# Designing a nanobody against rice acyl-CoA-binding domain-containing protein 2

The target is acyl-CoA-binding domain-containing protein 2 from Oryza sativa subsp. japonica.

Target sequence, possibly one domain of the protein: MGLQEEFEEFAEKAKTLPDTISNEDKLLLYGLYKQATVGPVTTGRPGIFNLKDRYKWDAWKAVEGKSKEEAMADYITKVKQLLEEASASTS

Starting nanobody, numbered sequentially rather than by an antibody scheme: EVQLVESGGGLVQPGRSLTLSCAASGSSIRNVFVGWYRQAPGKQRELVAAILGGETDYADSVKGRFTISRDNAKNSIYLQMNSLRPEDTALYYCARPMPGDRLPDYWGQGTQVTVSS

Here is the predicted structure of the unmutated complex.
Amino acid sequence: MGLQEEFEEFAEKAKTLPDTISNEDKLLLYGLYKQATVGPVTTGRPGIFNLKDRYKWDAWKAVEGKSKEEAMADYITKVKQLLEEASASTS
Amino acid sequence: EVQLVESGGGLVQPGRSLTLSCAASGSSIRNVFVGWYRQAPGKQRELVAAILGGETDYADSVKGRFTISRDNAKNSIYLQMNSLRPEDTALYYCARPMPGDRLPDYWGQGTQVTVSS
């Protein structure tokens, strides 16, 4: 399975993650997804009226040094980790 | 936990000024997001000014007329409202949103500002 195909598979699986994953992990997945699909940030940092968008932008900015391929690989790894953790907490 | 109490409202003529106060207790507001919100009769609450650390932001409808500030020694947030208009008539609240960009779960009684001739 190629990297792009595996990335798309795990992006779909990520929708099944429980709402109880930490906000830090949600933001990391968001940042990696944006870096993988769009590349580095191209917009300015949102103001404090848009605090949720600001946190999302910061998460994307934090991974801008990664190639698209690196971001895909890291996203897949993180989703696998979170899926395993979700399974373990239900046993 | 931070508790916030609003004061300083009143009846003023158009073009005049008021300063609203937001007294905090429980813990420091130095690095806490605090917003001033207002609700006019028949309308939803809207955020008009916010402060977080050294940054401030304003709704377009009040830019240039309202100034938010923080006094760390008094653990208080102020809203200086200049050039008041009848459209600024509302019940004003200071509040902090809950984590995750939600509106505050708790609202105080607010302080009424009425701008009328």
């Amino acid at each position: 399975m190629g990297l792009q195909e595996e990335f798309e598979e795990f992006a779909e699986k990520a929708k099944t993650l429980p709402d109880t994953i930490s906000n830090e992990d949600k933001l990391l997945l968001y940042g990696l997804y944006k870096q993988a699909t769009v590349g580095p940030v191209t917009t300015g940092r949102p103001g404090i009226f848009n605090l949720k968008d600001r946190y999302k932008w910061d998460a994307w900015k934090a991974v801008e040094g990664k190639s698209k391929e690196e971001a895909m690989a890291d996203y897949i790894t993180k989703v696998k980790q979170l899926l395993e953790e979700a399974s373990a907490s239900t046993s | 936990e931070v508790q916030l109490v609003e004061s300083g409202g009143g009846l003023v003529q158009p073009g005049r000024s008021l300063t609203l106060s937001c007294a905090a207790s429980g813990s420091s507001i130095r690095n806490v997001f605090v917003g001033w919100y207002r609700q006019a009769p028949g309308k939803q609450r809207e955020l008009v000014a916010a402060i977080l650390g050294g940054e401030t932001d304003y709704a377009d409808s009040v830019k240039g007329r309202f100034t938010i500030s923080r006094d760390n020694a008094k653990n208080s947030i102020y809203l200086q409202m200049n050039s008041l208009r009848p459209e600024d008539t509302a019940l004003y609240y200071c509040a902090r949103p809950m984590p995750g960009d939600r509106l505050p779960d708790y609202w105080g009684q607010g302080t009424q500002v009425t701008v009328s001739s």

All structures and outcomes here are computed predictions, and none is a laboratory measurement.

## Trial 1: I29L + G54E

The nanobody's I29 in CDR1 becomes its isomer leucine, and G54 in CDR2 gains an acidic side chain. Neither original residue has assignable contacts, because the starting design has no reliable placement on the target. Predicted binding is essentially unchanged. The variant is equally hard to place, so the starting design remains the parent sequence, the one on which the next trial builds.

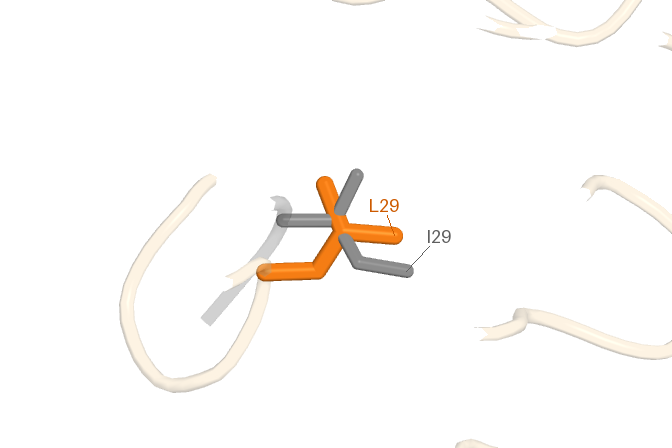
I29L is shown with no target residue near enough to draw; close-ups use gray for old side chains, orange for new ones and blue for the target. Each close-up shows one of several predicted models, with close polar atoms joined by dashes; the text follows the consensus of the predictions, so the two can differ.

## Trial 2: I51W + D101Y

Aromatic rings replace the aliphatic I51 in CDR2 and the acidic D101 in CDR3, both without known partners. The pair makes little difference to predicted binding and is dropped. The complex stays uncertain, suggesting that added aromatic surface is not sufficient in itself.

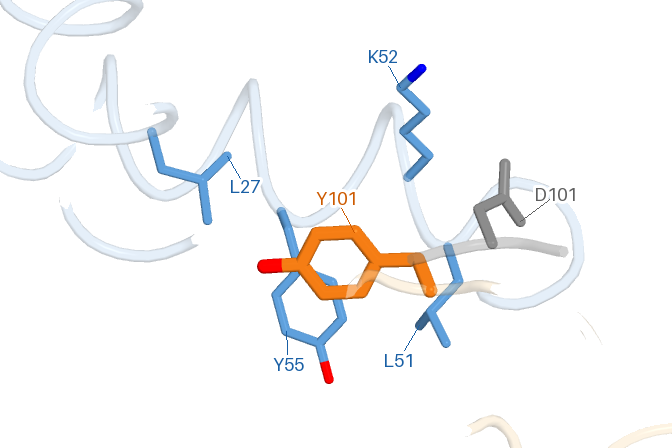
D101Y is shown with target L27, L51, K52 and Y55.

## Trial 3: F33Y + L52W + A59W

F33 in CDR1 gains a hydroxyl, while L52 and A59 in CDR2 become tryptophans. Their original contacts are undefined. Together the mutations are predicted to impair binding, and the parent sequence stays. No dependable structure emerges to show which is responsible.

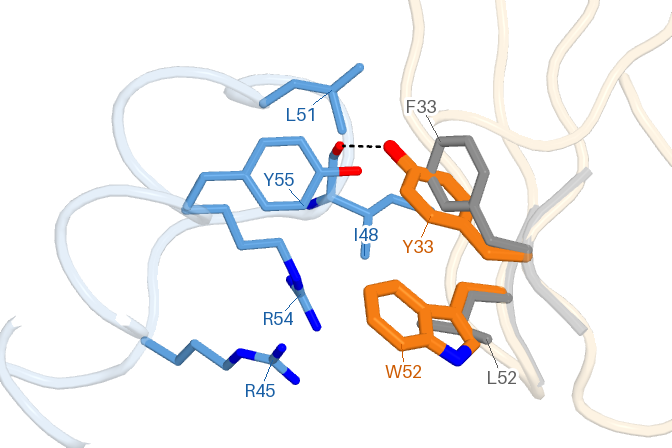
F33Y and L52W appear with target R45, I48, L51, R54 and Y55, the old binder overlaid on the new pose.

## Trial 4: E55G + D57Y + A59W

CDR2 loses two acids, E55 and D57, and gains rings at positions 57 and 59, still with no established contacts to go on. The model predicts impaired binding, so the set is discarded. Its placement is also unresolved. A59W is shared with trial 3, but neither trial isolates it.

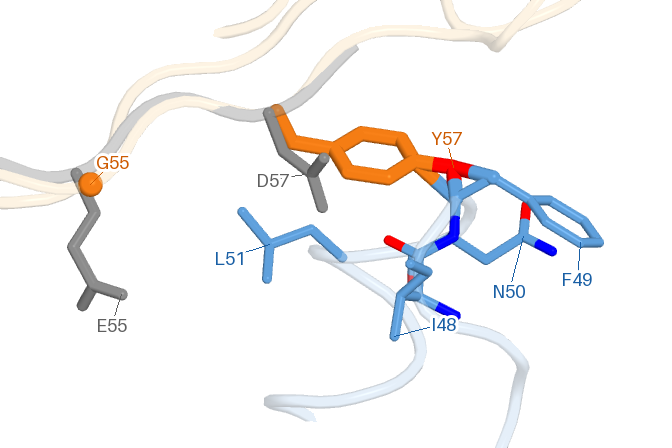
D57Y and E55G appear with target I48, F49, N50 and L51, the old binder overlaid on the new pose.

## Trial 5: D57V + A59M

D57 and A59 of CDR2, their partners unknown, now take nonaromatic hydrophobic side chains. This pair is predicted to impair binding and is not kept. No trustworthy contacts explain the result, though CDR2 may prefer its aspartate, its small alanine or both.

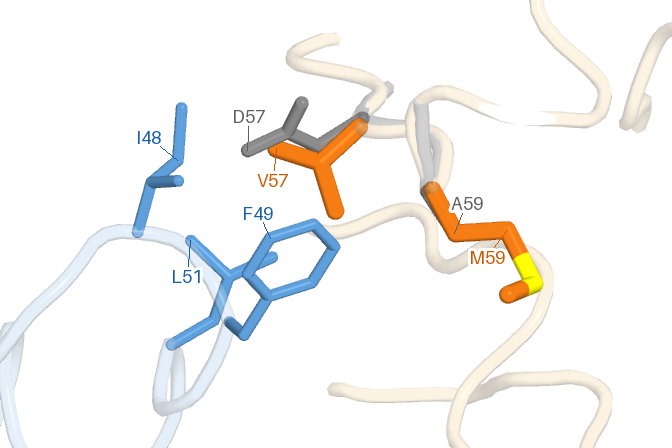
D57V and A59M appear with target I48, F49 and L51, the old binder overlaid on the new pose.

## Trial 6: L103F + D105F

In CDR3, phenylalanines replace the aliphatic L103 and the charged D105, neither of which has defined contacts. The change is predicted to improve binding, and the variant becomes the parent sequence.

The nanobody now adopts a credible position. Its F103 lies against target K52 and Y55 and makes a backbone hydrogen bond to target N23, while its F105 rests on target L51. The rings probably suit this helical surface because leucine, tyrosine and the hydrocarbon stem of lysine all offer nonpolar area to cover. Neither mutation can be credited alone.

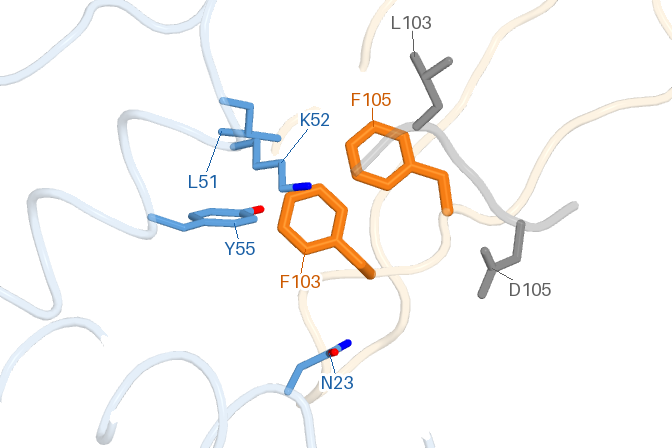
L103F and D105F appear with target N23, L51, K52 and Y55, the old binder overlaid on the new pose.

## Trial 7: A50I + I51V + D57Y

These CDR2 mutations enlarge A50 and D57, which both sit against the target's loop residues I48 and F49, and shorten I51, which grazes target I48. Predicted binding is severely impaired, and the set is rejected. The nanobody no longer has a definite position, plausibly because a branched isoleucine or bulky tyrosine crowds a loop that already fits closely.

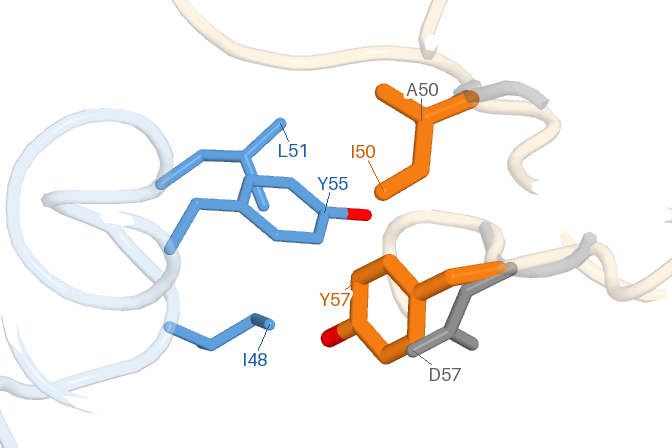
A50I and D57Y appear with target I48, L51 and Y55, the old binder overlaid on the new pose.

## Trial 8: G100R

G100 in CDR3, in marginal contact with target E24, becomes a long, positively charged arginine. The mutation is predicted to improve binding slightly and joins the parent sequence.

R100 still only brushes target E24, but the binder's R102 gains contact with target L27. Loose attraction to the glutamate or a less flexible loop could account for the small gain; R100 shows no salt bridge.

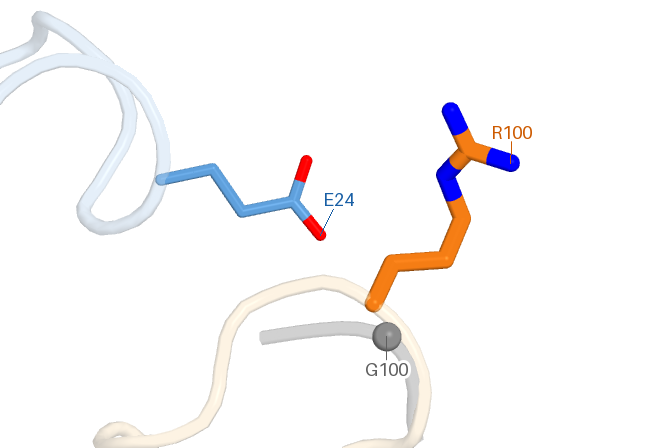
G100R is shown with target E24.

## Trial 9: R100G + R102P

CDR3 gives up two arginines: R100, at the edge of target E24, and R102, which lies on target L27 and Y55. Binding is predicted to stay about level, and the parent sequence is retained.

G100 skims target N23, P102 meets target N23 and Y55, and the binder's F103 loses its contact with Y55. Proline's compact ring may supply enough packing to offset what is lost.

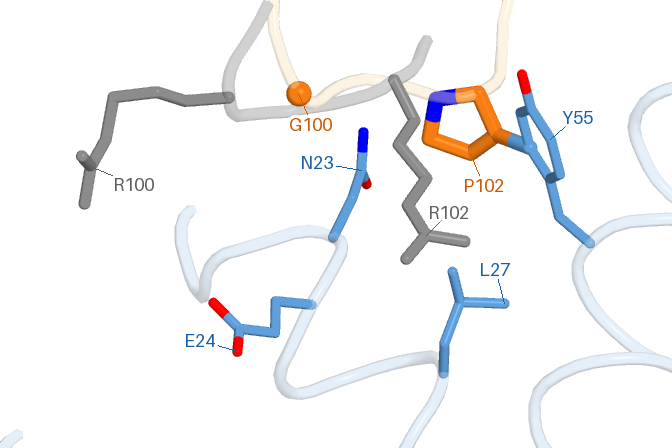
R102P and R100G are shown with target N23, E24, L27 and Y55.

## Trial 10: I29L

This CDR1 mutation is now tested alone, moving a methyl branch on a residue with no consistent target contact. It is predicted to impair binding and is dropped.

L29 makes no lasting contact either, while target L27 exchanges the binder's R102 for F103. These contacts do not explain the loss. An indirect effect on loop shape is possible, and might have gone unseen in trial 1, which had no settled interface to disturb.

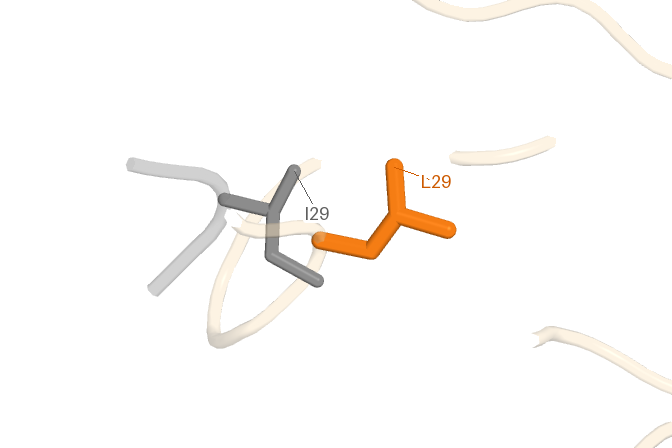
I29L is shown with no target residue within drawing range.

## Trial 11: L52W + E55W + R100Y

Large aromatics replace three binder residues. In CDR2, L52 and E55 both contact target I48, and E55 forms a salt bridge with target R54; in CDR3, R100 lightly touches target E24. The combination is predicted to impair binding greatly and is discarded.

No reliable arrangement survives. Tryptophan cannot preserve the salt bridge, and two such rings may overcrowd target I48, although the three effects cannot be separated.

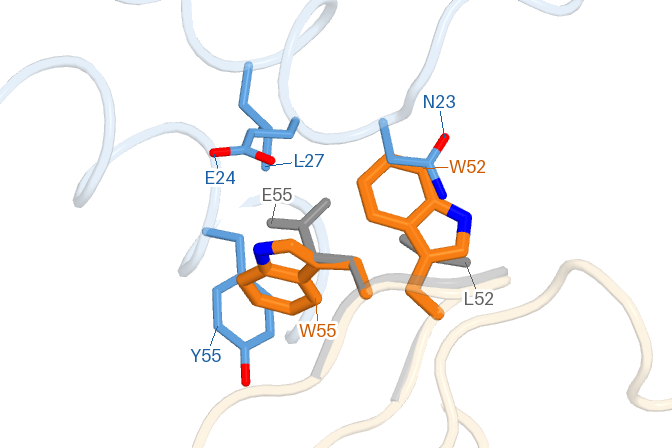
E55W and L52W appear with target N23, E24, L27 and Y55, the old binder overlaid on the new pose.

## Trial 12: A50Y

A50 in CDR2, whose methyl group nestles against target I48 and F49, becomes tyrosine. This single mutation sharply impairs predicted binding, leaving the parent sequence in place.

The complex again becomes indeterminate, and this time position 50 alone is responsible. It probably has room for only a small side chain, which would also account for the result with isoleucine in trial 7.

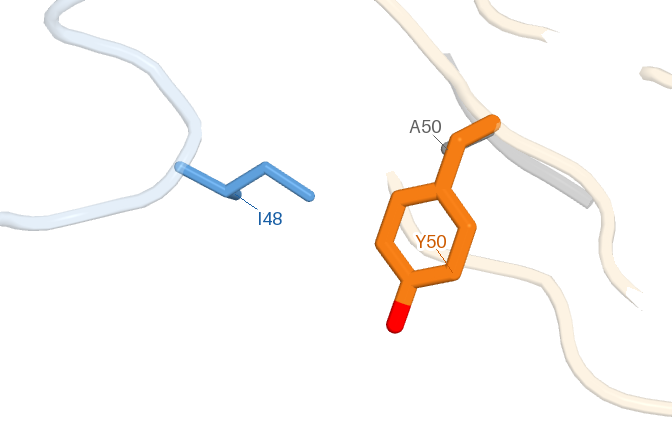
A50Y appears with target I48, the old binder overlaid on the new pose.

## Trial 13: T56V + A59I

Two CDR2 residues become more hydrophobic: T56, which just reaches target I48, and A59, which just reaches target F49. The pair is predicted to impair binding and is not adopted.

V56 remains peripheral, while I59 makes fuller contact with target F49. The binder's R102 gains a backbone hydrogen bond to target Y55 but leaves target L27. The contacts offer no clear cause. Every enlargement of A59 so far accompanies a setback, though always alongside other mutations.

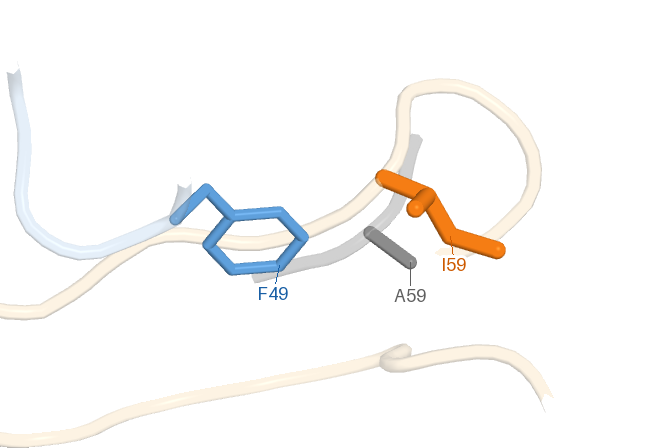
A59I is shown with target F49.

## Trial 14: R102P + P104K

A proline and a positive charge effectively trade places in CDR3. Beforehand, R102 contacts target L27 and Y55, and P104 has no regular partner. No appreciable change in binding is predicted, so the parent sequence stands.

P102 keeps the contact with target Y55, the binder's F103 takes over target L27, and K104 finds no stable partner. As in trial 9, arginine seems replaceable at 102, at least by proline.

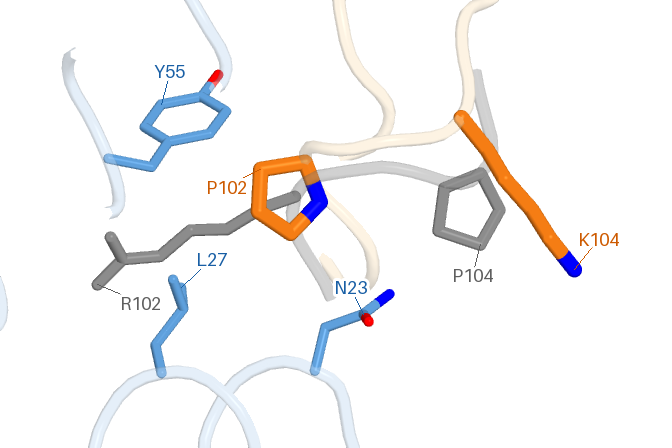
R102P and P104K are shown with target N23, L27 and Y55.

## Trial 15: A50M + R102V

Flexible methionine replaces CDR2's A50 beside target I48 and F49, and valine replaces CDR3's R102 beside target L27 and Y55. The prediction is for heavily impaired binding, and both are dropped.

The variant cannot be placed with confidence. A50M is the likelier cause, since isoleucine and tyrosine there accompany the same collapse whereas position 102 tolerates proline. A contribution from valine remains possible.

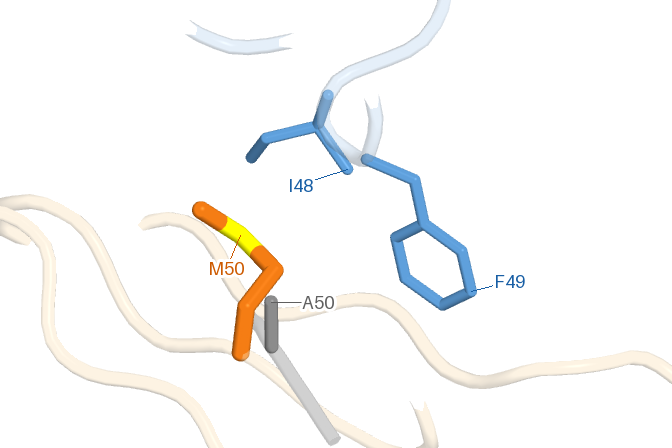
A50M is shown with target I48 and F49.

## Trial 16: T56I + M98R + P99I

T56 in CDR2, on the fringe of target I48, becomes isoleucine. CDR3 gains a charge at M98 and loses the ring of P99, neither a consistent contact. Predicted binding hardly moves, and the mutations are not kept.

I56 stays marginal, and R98 and I99 remain unengaged. The binder's R102 shifts from target L27 to the like-charged target K52, and its F103 loses target Y55. These seemingly unfavorable shifts have no evident net cost, which the contacts leave unexplained.

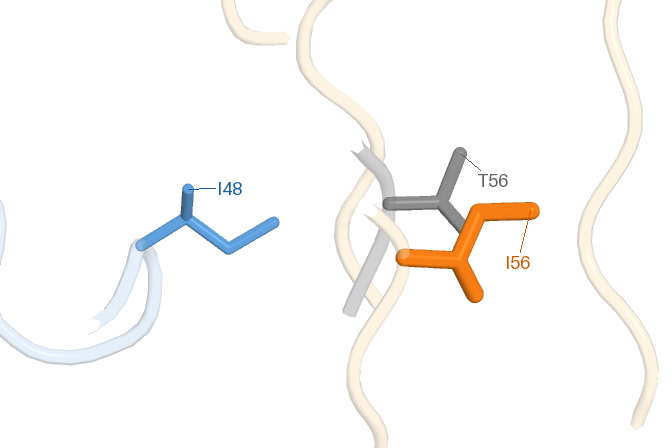
T56I is shown with target I48.

## Trial 17: F33V

F33 in CDR1 spans target I48 and L51, and valine replaces its ring with a short branched group. The mutation is predicted to impair binding severely and is rejected.

The nanobody loses its defined position. Valine is also hydrophobic, so the likely deficit is reach: it is probably too short to cover both the target's loop and the adjoining helix.

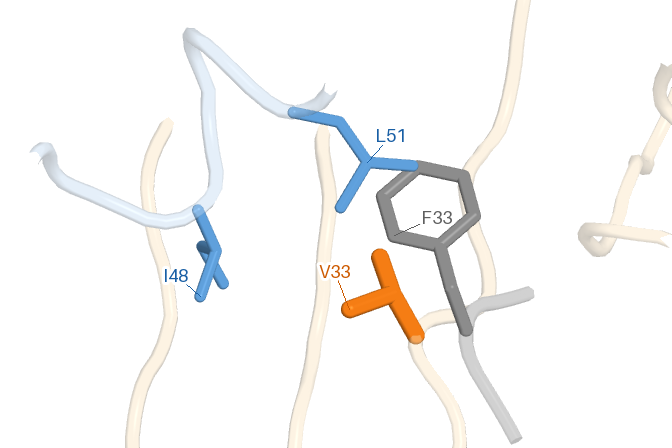
F33V is shown with target I48 and L51.

## Trial 18: R30I + G54E + P104K

CDR1 loses a positive charge at R30, CDR2 gains a negative one at G54, and CDR3 exchanges P104 for lysine. None of the old residues touches the target consistently. The combination is predicted to improve binding and becomes the parent sequence.

The new residues also lack persistent contacts. The binder's R102 gains a backbone hydrogen bond to target Y55 and yields target L27 to F103. These shifts also occur in trials without a gain, so they do not explain this one. An indirect effect through charge or loop shape is plausible, but no single mutation can take the credit.

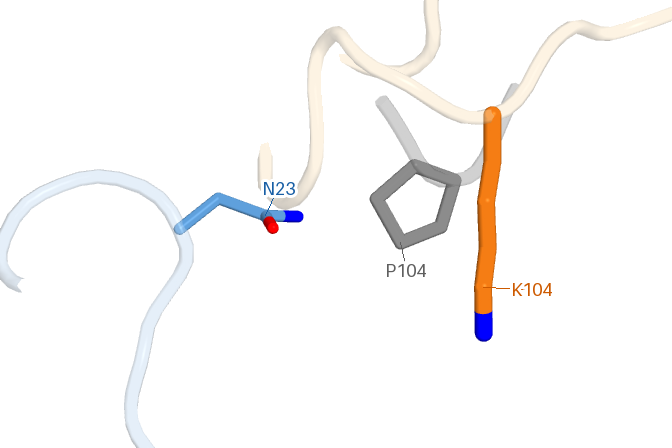
P104K is shown with target N23.

## The final design

The best design comes from trial 18 and carries R30I + G54E + G100R + L103F + P104K + D105F. It is predicted to bind far better than the starting nanobody, with moderate confidence in the modelled interface.

Final sequence: EVQLVESGGGLVQPGRSLTLSCAASGSSIINVFVGWYRQAPGKQRELVAAILGEETDYADSVKGRFTISRDNAKNSIYLQMNSLRPEDTALYYCARPMPRDRFKFYWGQGTQVTVSS

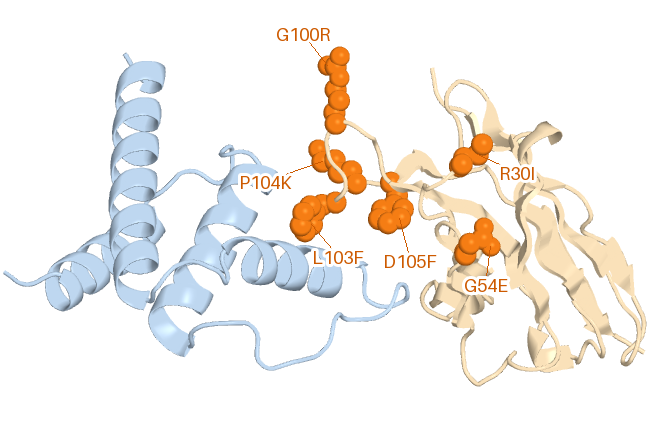
The whole final complex shows the target in pale blue and the binder in pale orange, with side chains that differ from the start as orange spheres.

## What the target wants from a binder

The predictions favor a close fit around target I48 and F49. On the binder, this means a large ring at F33, which also reaches target L51, and a small residue at A50; single mutations support both. The binder's L52, D57 and framework L47 complete the patch, with an acidic E55 paired to target R54.

On the target's helices, the predictions favor aromatic packing with polar neighbors. The binder's F103 contacts target N23, L27, K52 and Y55. It enters together with F105, which is not among the final contacts. The binder's D101 hydrogen-bonds to target N23, and its R102 lies on target Y55 and forms a salt bridge with target E24, although proline is tolerated at 102 in earlier variants.

The clearest changes to avoid in the binder are enlarging A50 and shrinking F33. Combined mutations also argue, less firmly, against added bulk at L52 or A59 and against removing the acids E55 and D57. Positions without direct contacts deserve care too, since changes there can move predicted binding in either direction.